# Varying a minibinder against the 14 kDa phosphohistidine phosphatase

The starting design was an 80-residue minibinder that lay against the 14 kDa phosphohistidine phosphatase through a loop, its first helix and its fourth strand. All structures and effects on binding described here are a model's predictions, and none was measured.

Target sequence: MASSGPTTNAQDQAEAAAMRKGEGRGGTIAGLPPCAIEDGLQKYVLIQVGEGHLVRGAVSAAYHRDAAQPCVEQLSALGVDYEVLGGGRIALDRASKSIKIYGFSYGFPWQGRPRHDITADVVQAHFPGWTVTTSDEGY

Starting binder: VKLEDLPPVELDDMDDPEDVKENFEKEATFEKDGWTIDILRKRKTGEYKLMLENIDPETGLFTVIFLYAGDEETAREAVQ

Structure prediction before any mutation:
């Protein structure tokens, strides 16, 4: 569990933890795209919904919770059970048709090994023919 | 000055390892009481911050704490 010592991130981490997992009322995700990412370097999150997954990234996200928040709000409004599994970064280079998936989120730390492999499957389906790679390197 | 005396910091330039790598130079690392403590110097301003990391050996849970030190002397004194 988290340390009881002084914190400098407590507000951000508390806000991320509060949105990490949602219990719904049996709703569904009809109409939500599996992948929503942007051109360029961005923070991303991987969200589990039942047996499925959603990938959300935003170049403008200063925090990983910023990348997650629109989708979490949609899932909550739809009454859908979900969990943010973790986050990292996506580098999307449209000129070379390449996408690199890597990194770690202090707000949504992976609980176990990073699952960038799941993110890559979702992204690859959305970008057929592109080169999609992953890296588990971290600090 | 002691670690517990240092104020918390805003995270807008330290939200993930890539932010830390991009914005800070890691000048030293210490191990203390199960914590890894990095002394970081912000490249653009020269201001010093500390990053404290812990992984609970029982659960594997990750915790990170960032503290403002201001200058090198304060940072190094606080980690002693």
């Amino acid at each position: 569990m988290a340390s009881s010592g002084p914190t400098t991130n407590a507000q951000d981490q508390a806000e991320a933890a509060a949105m990490r997992k949602g219990e719904g009322r049996g709703g569904t995700i009809a109409g939500l795209p599996p992948c929503a990412i942007e051109d360029g370097l961005q923070k991303y999150v991987l969200i589990q919904v039942g047996e499925g997954h959603l990938v959300r990234g935003a170049v403008s996200a200063a925090y990983h919770r910023d990348a997650a928040q629109p989708c979490v709000e949609q899932l909550s409004a739809l009454g859908v059970d979900y969990e943010v599994l973790g986050g990292g970064r996506i580098a999307l280079d449209r000129a070379s048709k390449s996408i690199k998936i890597y990194g770690f989120s202090y707000g949504f730390p992976w609980q176990g090994r990073p699952r960038h492999d799941i993110t890559a499957d979702v992204v690859q389906a959305h970008f057929p023919g592109w080169t999609v790679t992953t890296s588990d390197e971290g600090y | 000055v002691k670690l517990e005396d240092l104020p918390p910091v805003e995270l807008d330039d330290m939200d993930d390892p890539e932010d830390v790598k991009e914005n800070f130079e890691k000048e030293a690392t210490f191990e203390k009481d199960g914590w890894t403590i990095d002394i970081l110097r912000k490249r653009k301003t020269g201001e010093y911050k500390l990053m404290l990391e812990n992984i609970d050996p029982e659960t594997g849970l990750f915790t990170v704490i960032f503290l403002y030190a201001g200058d090198e002397e304060t940072a190094r004194e606080a980690v002693q």

The binder's Asp15, Asp16, Glu18, Asp19 and Glu22 formed an acidic cluster facing the target's Lys43, His64 and Arg89. Nearby, binder Pro17 and Phe62 rested against target Phe104 and Tyr106, while binder Val64, Ile65 and Phe66 reached the target's N-terminal segment. Each variant was built on the best design so far, the incumbent, and compared with it. All replacements were in the binder.

## L11G

Leu11, in the binder's loop, leaned against target Asn9. The predicted verdict on L11G was beneficial, and the variant became the incumbent. Gly11 made a backbone hydrogen bond to Asn9. Lacking a side chain, glycine may have let the main chain approach more closely.

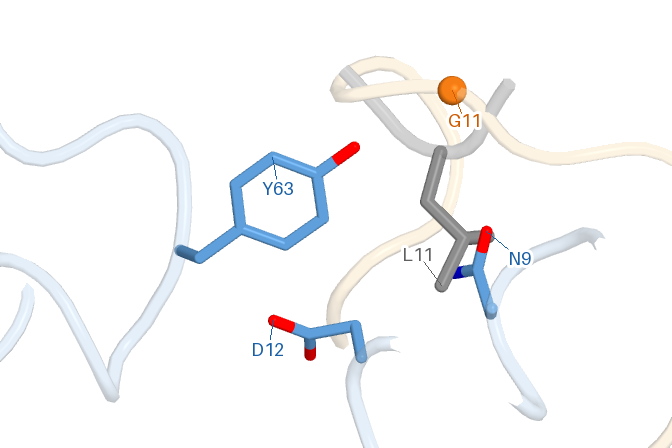
L11G, with the old side chain in gray, the new residue in orange and target Asn9, Asp12 and Tyr63 in blue. The close-ups each come from a single predicted structure, whose polar contacts are dashed; only those that persist from model to model count as bonds in the text.

## V9H and D19F

Binder Val9 shared a backbone hydrogen bond with target Asn9, and helical Asp19 formed salt bridges with target Lys43 and Arg89. Together, V9H and D19F sharply lowered predicted affinity, and the model could not place the binder reliably. Phenylalanine cannot form salt bridges, a likely cause, although V9H may have contributed.

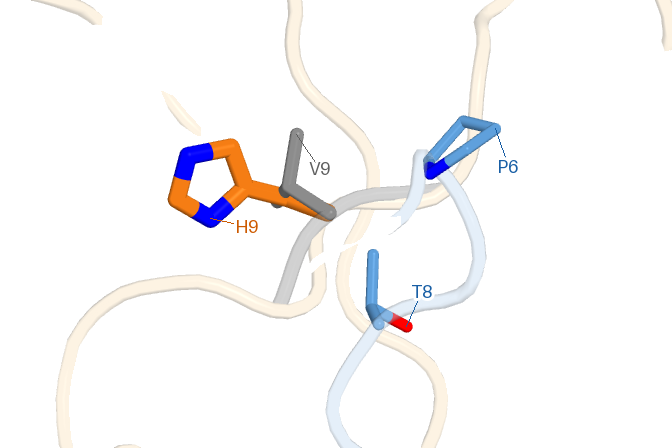
V9H laid onto the earlier design's pose, beside target Pro6 and Thr8.

## D16E

Asp16, just before the binder's first helix, touched target His64 and paired with Arg89. Were the binder to take on D16E, the modelled result would be a large loss of binding. Glutamate kept both contacts, but the binder moved on the target. Its extra methylene probably required that movement, suggesting that length mattered here as well as charge.

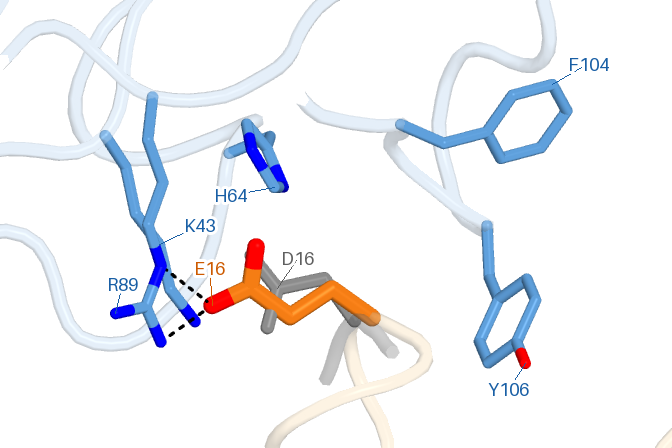
D16E among target Lys43, His64, Arg89, Phe104 and Tyr106.

## G11N and M14F

Binder loop residues Gly11 and Met14 each made a backbone hydrogen bond to target Asn9. Carrying G11N and M14F, the binder underperformed the incumbent in predicted binding. Asn11 found no lasting partner, while Phe14 touched and hydrogen-bonded to target Thr8.

The binder settled differently. Its Asp13 gained a hydrogen bond to target Tyr63, but its Asp12 left that ring, Asp15 lost target Lys43 and Phe62 lost target Tyr106. Added bulk at either position may have displaced the loop.

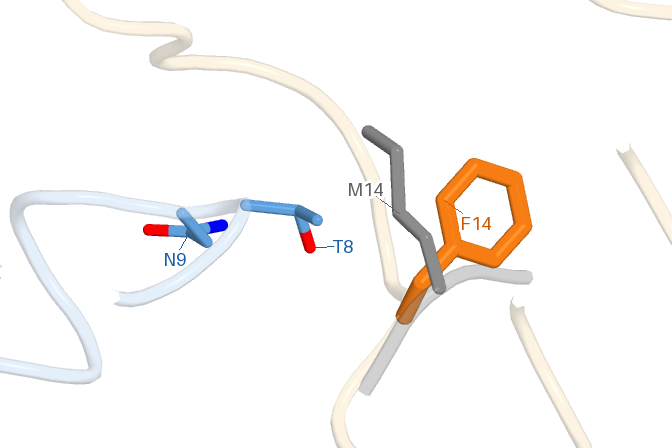
M14F beside target Thr8 and Asn9.

## D15Y and E18W

Binder Asp15 paired with target Lys43, touched Tyr63 and hydrogen-bonded to both the side chain and backbone of His64, though it lay near the like-charged target Asp12. Helical Glu18 rested against target Arg89 and Tyr102. With D15Y and E18W, affinity was expected to fall steeply. No dependable binding arrangement emerged, plausibly because two large aromatics had replaced acids at a positively charged site.

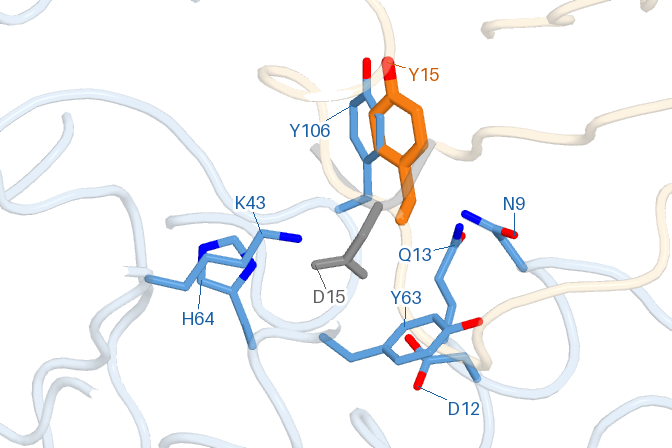
D15Y laid onto the earlier design's pose, near target Asp12, Lys43, Tyr63 and His64.

## D16L

Binder Asp16 still lay against target His64 and Arg89. Introduced alone, D16L severely compromised predicted affinity, leaving the binder's position uncertain. Leucine branches like aspartate but cannot pair with arginine. Taken with D16E, this suggested a need for both negative charge and short reach.

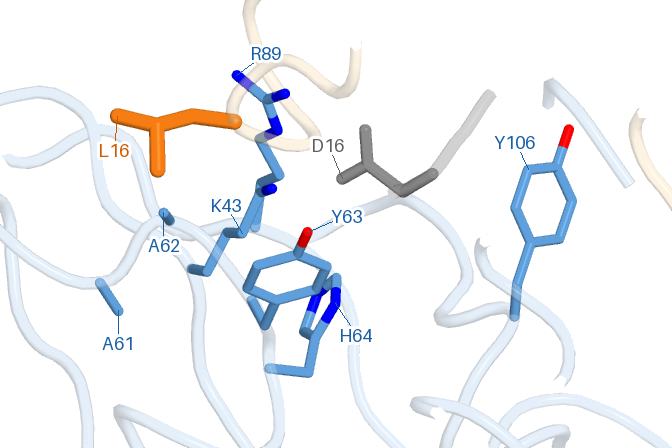
D16L laid onto the earlier design's pose, near target Lys43, His64 and Arg89.

## E10R and V64I

Glu10, in the binder's loop, touched target Thr8 and hydrogen-bonded to Tyr63; Val64, in its fourth strand, touched target Tyr106. The computed verdict on E10R with V64I was inconsequential, so the incumbent stayed.

Arg10 touched target Asn9 and made a backbone hydrogen bond with Thr7. Ile64 kept Tyr106 and made a backbone bond to target Gln13, while binder Pro17 reached target Tyr139. Tolerance of a charge reversal suggested that the acid at position 10 was dispensable.

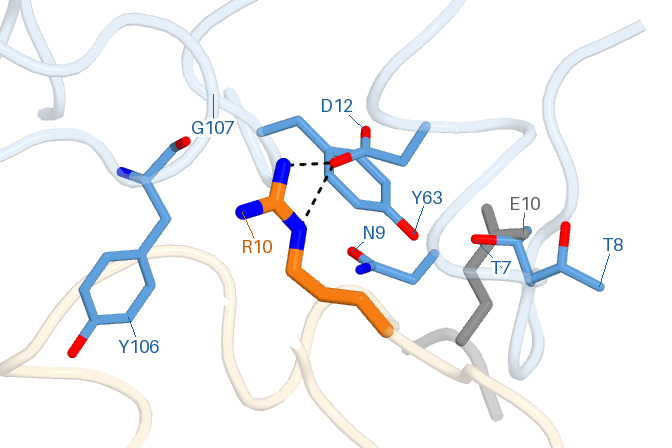
E10R near target Thr7, Thr8, Asn9 and Tyr63.

## F62L

Phe62, in the binder's fourth strand, nestled among target Phe104, Tyr106, Pro109 and Tyr139. F62L lowered modelled affinity. Leucine retained only Phe104 and Tyr139, and a new contact between binder Glu10 and target Asn9 did not compensate. The smaller side chain apparently could not span a patch that suited a broad, flat ring.

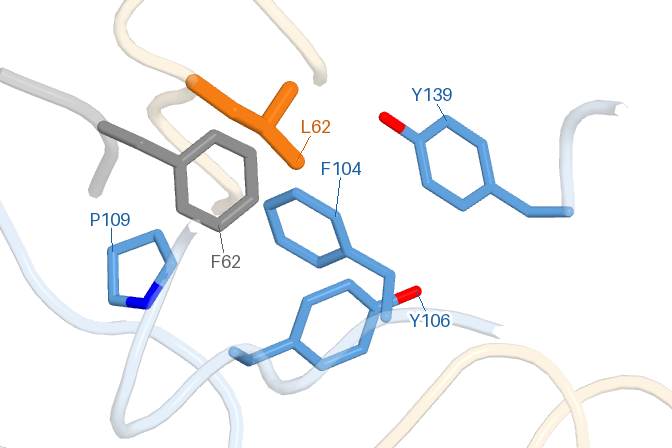
F62L among target Phe104, Tyr106, Pro109 and Tyr139.

## M14L and F62L

Binder Met14 made its backbone bond to target Asn9, and Phe62 met the four residues of the aromatic patch. Were the binder to take on M14L and F62L, predicted binding would be about unchanged; neither was carried forward. Leu62 again reached only target Phe104 and Tyr139, and Leu14 merely grazed Tyr106. M14L seemed to offset the cost of F62L, but the contacts did not explain how.

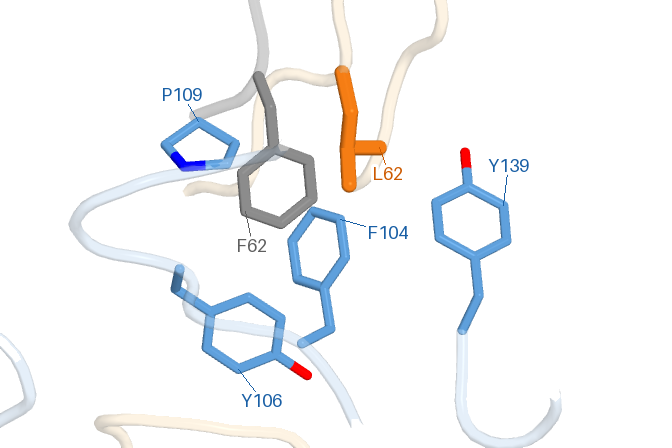
F62L, from the variant also carrying M14L, among target Phe104, Tyr106, Pro109 and Tyr139.

## E10G and E53M

Binder Glu10 contacted target Thr8 and Tyr63, while Glu53, in the third strand, only brushed target Tyr106. Carrying E10G and E53M, the binder outperformed the incumbent in predicted binding and succeeded it.

Gly10 formed a backbone hydrogen bond with target Thr7, whereas Met53 had no persistent partner. Binder Gly11 gained a backbone bond to target Asp12, and Pro17 reached target Gly138. A more pliable loop may have helped, though Arg10 had also bonded to Thr7 with no net gain. Removing a charge near Tyr106 was another possible cause.

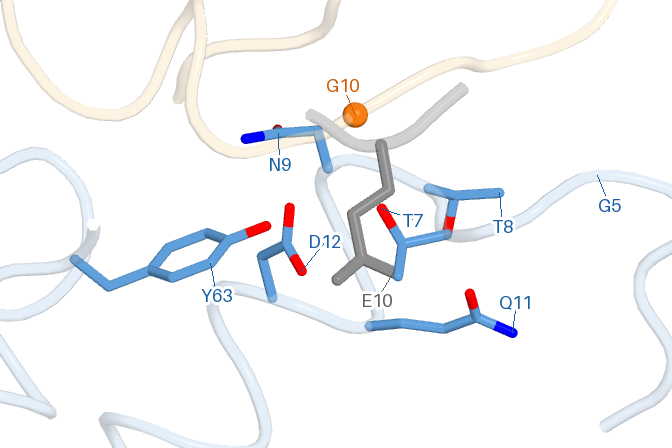
E10G near target Thr7, Thr8, Asn9, Asp12 and Tyr63.

## D12P and L61E

The binder's loop residue Asp12 lay against target Ala62 and Tyr63, making a backbone hydrogen bond to the latter. Leu61, in the fourth strand, had no regular target contact. With D12P and L61E, affinity was expected to stay put, and the incumbent was retained. Pro12 kept both packing contacts but lost the hydrogen bond, and Glu61 remained clear of the target. That bond seemed expendable, unless L61E masked its loss.

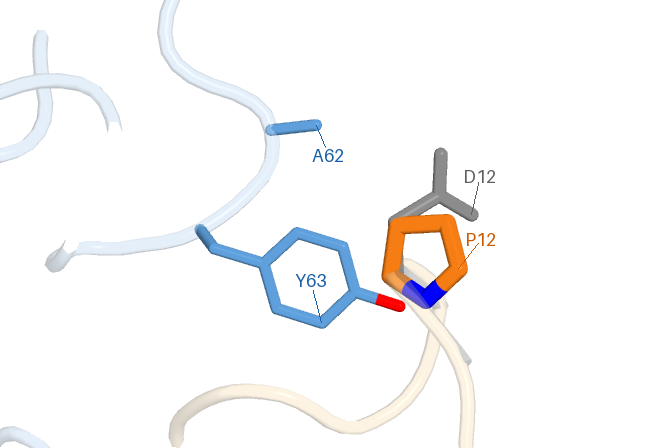
D12P beside target Ala62 and Tyr63.

## D38N and L61E

Neither Asp38, in the binder's second strand, nor Leu61 consistently touched the target. Introduced together, D38N and L61E improved predicted affinity, and both passed into the new incumbent. Neither new residue engaged the target, although binder Met51 gained target Tyr106 and Pro17 lost target Gly138. The effect was presumably indirect, perhaps a subtle adjustment of the binder's sheet, and could not be assigned to one replacement.

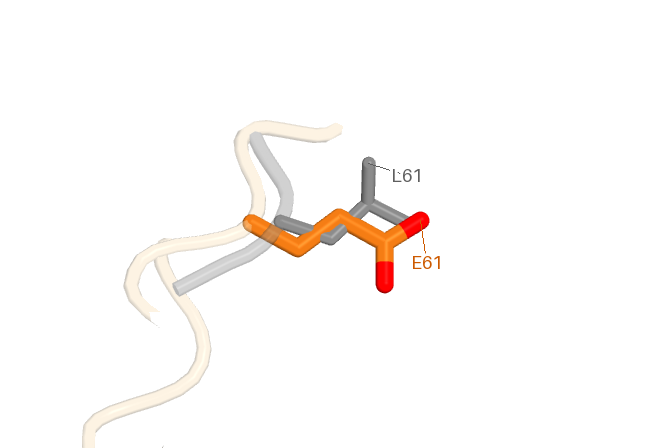
L61E, with no target residue close enough to be drawn.

## F62M

Binder Phe62 still contacted target Phe104, Tyr106, Pro109 and Tyr139. The predicted verdict on F62M was strongly detrimental. Methionine kept only Phe104. Like leucine, it was hydrophobic yet covered less of the patch, pointing to the ring's shape as the useful property.

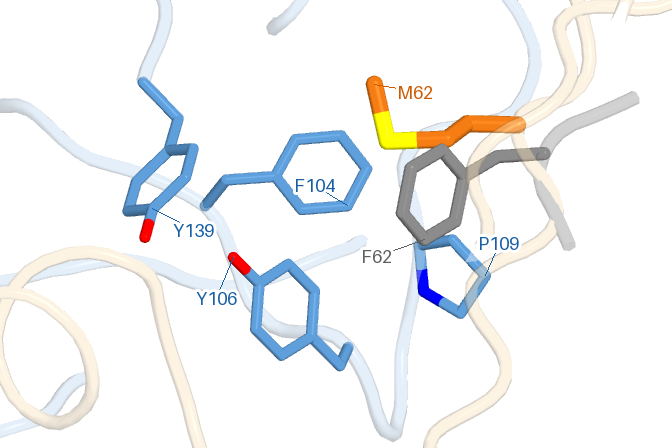
F62M among target Phe104, Tyr106, Pro109 and Tyr139.

## P8G and F62L

Pro8, in the binder's loop, rested against target Thr8, and Phe62 occupied the aromatic patch. P8G with F62L greatly lowered computed affinity. The binder changed position, Gly8 only skimmed target Thr7 and Thr8, and Leu62 held Phe104 alone. Losing proline's rigidity may have compounded the loss of the ring.

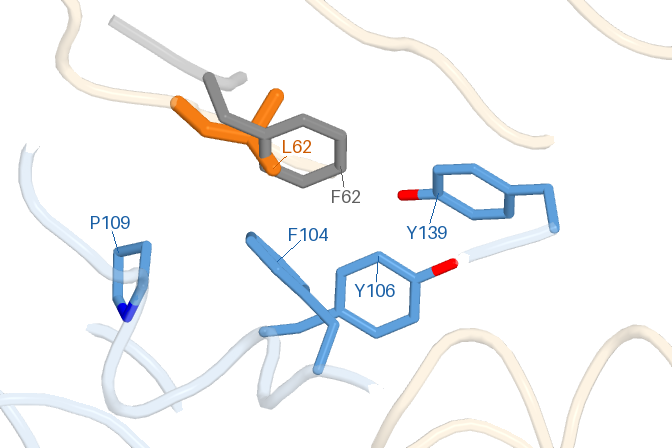
F62L, from the variant also carrying P8G, near target Phe104, Tyr106, Pro109 and Tyr139.

## E18K and F66I

Binder Glu18 lay against target Arg89 and Tyr102, and Phe66, in the fourth strand, against target Asn9 and Tyr106. Were the binder to take on E18K and F66I, the predicted result would be a heavy loss of binding.

Lys18 touched target Leu41 and Arg89, while Ile66 lost Tyr106 and scarcely reached Asn9. Binder Ile55 and Phe62 both lost target Tyr139. Repulsion from Arg89 and reduced aromatic packing were both plausible causes.

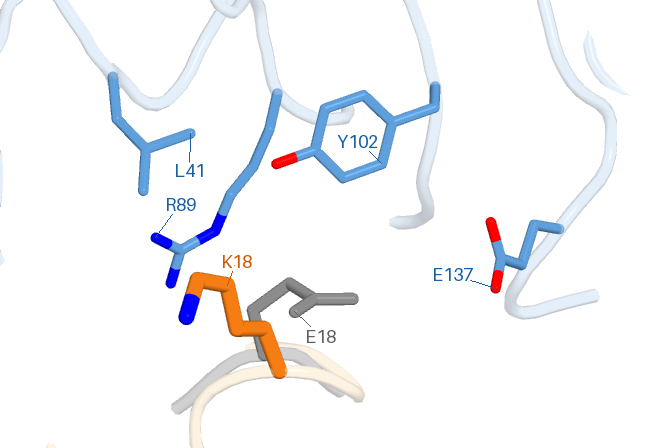
E18K near target Leu41, Arg89, Tyr102 and Glu137.

## P8T and D15T

Binder Pro8 touched target Thr8. Asp15 engaged target Lys43, Tyr63 and His64, and now also shared a backbone hydrogen bond with Tyr106. Carrying P8T and D15T, the binder fell far short of the incumbent in predicted binding, and could not be positioned with confidence. Threonine can hydrogen-bond but cannot supply a salt bridge to Lys43; the loop may also have missed its proline.

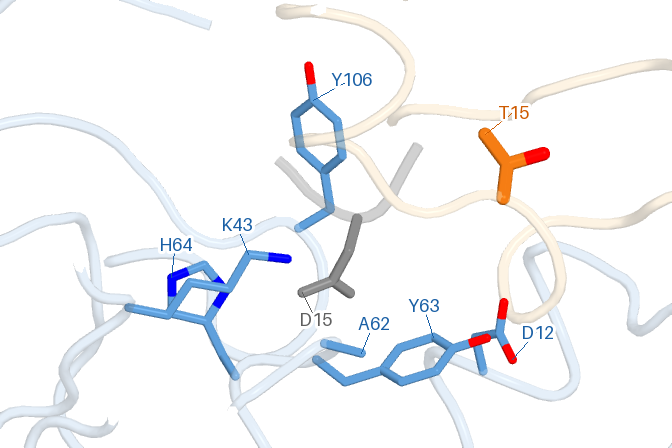
D15T laid onto the earlier design's pose, near target Lys43, Tyr63, His64 and Tyr106.

## D15N and D19F

Binder Asp15 and Asp19 both paired with target Lys43, and Asp19 also with Arg89. With D15N and D19F, affinity was expected to drop drastically, and no reliable complex was obtained. Asparagine preserves aspartate's shape without its charge, so the variant probably suffered from removing both partners of Lys43. D19F had already appeared in a similarly poor variant, leaving the separate cost of D15N unknown.

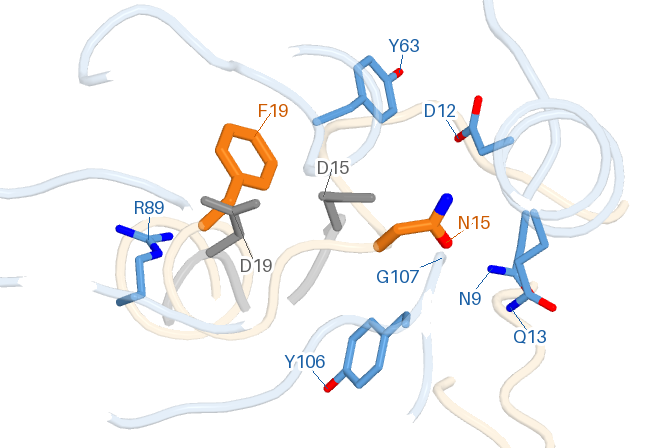
D15N and D19F laid onto the earlier design's pose, near target Tyr63, Arg89 and Tyr106.

## D16P and E18H

Binder Asp16 contacted target His64 and Arg89, and Glu18 met Arg89 and Tyr102. Introduced together, D16P and E18H badly compromised modelled affinity, leaving the binding geometry unresolved. Two acids had gone from beside Arg89, and proline may also have strained the entry to the helix. Given the earlier results at position 16, D16P alone might have sufficed.

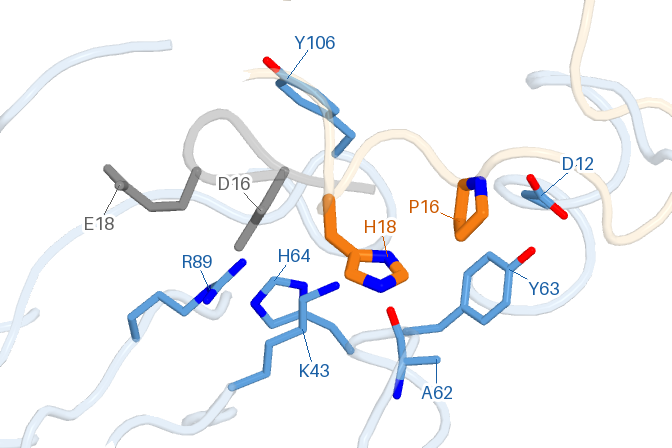
D16P and E18H laid onto the earlier design's pose, near target Lys43, His64 and Arg89.

## D12P and I55T

Binder Asp12 contacted target Ala62 and Tyr63, and Ile55, in the third strand, touched target Tyr139. The predicted verdict on D12P with I55T was detrimental. Pro12 kept only Tyr63, Thr55 lost its hold on the target, and binder Phe62 lost target Pro109. The smaller, polar threonine may have weakened packing at the aromatic patch, although D12P could have shared the cost.

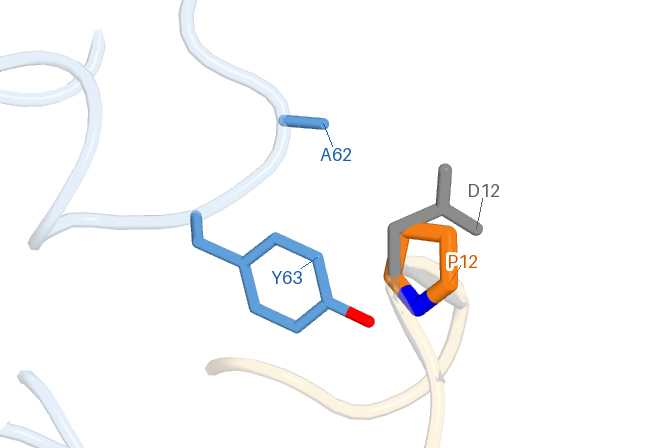
D12P, from the variant also carrying I55T, beside target Ala62 and Tyr63.

## What the predictions favor

The best design overall carried E10G, L11G, D38N, E53M and L61E. Its predicted binding was far better than that of the starting design, and its interface was modelled with confidence.

Final binder: VKLEDLPPVGGDDMDDPEDVKENFEKEATFEKDGWTINILRKRKTGEYKLMLMNIDPETGEFTVIFLYAGDEETAREAVQ

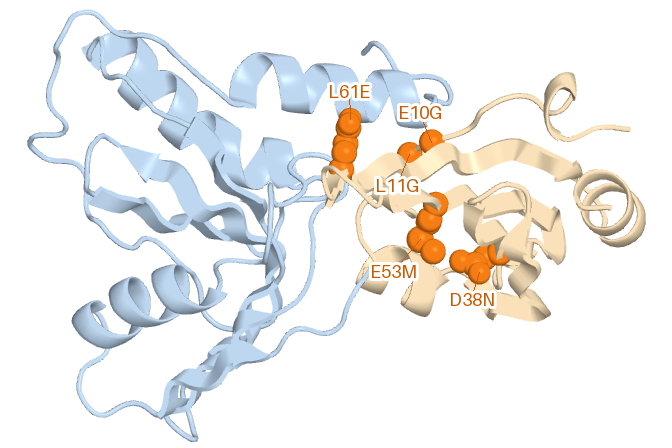
The final complex, with the target in pale blue, the binder in pale orange and the side chains that differ from the start as orange spheres.

The predictions favored an acidic cluster facing target Lys43, His64 and Arg89: aspartates at binder positions 15, 16 and 19, and glutamate at 18. The evidence was clearest for Asp16, where even glutamate was costly; the others were changed only in paired replacements.

At the target's Phe104, Tyr106, Pro109 and Tyr139, they favored an aromatic ring at binder position 62, supported by hydrophobic Pro17, Met51, Ile55, Val64 and Phe66. Along target Thr7 to Asp12, they favored backbone hydrogen bonding, with glycine at binder position 11 and, less certainly, glycine at 10 and proline at 8.

The changes to avoid were neutralizing, reversing or lengthening the cluster's acids, shrinking the side chains at the aromatic patch and, more tentatively, adding bulk to the loop beside target Asn9.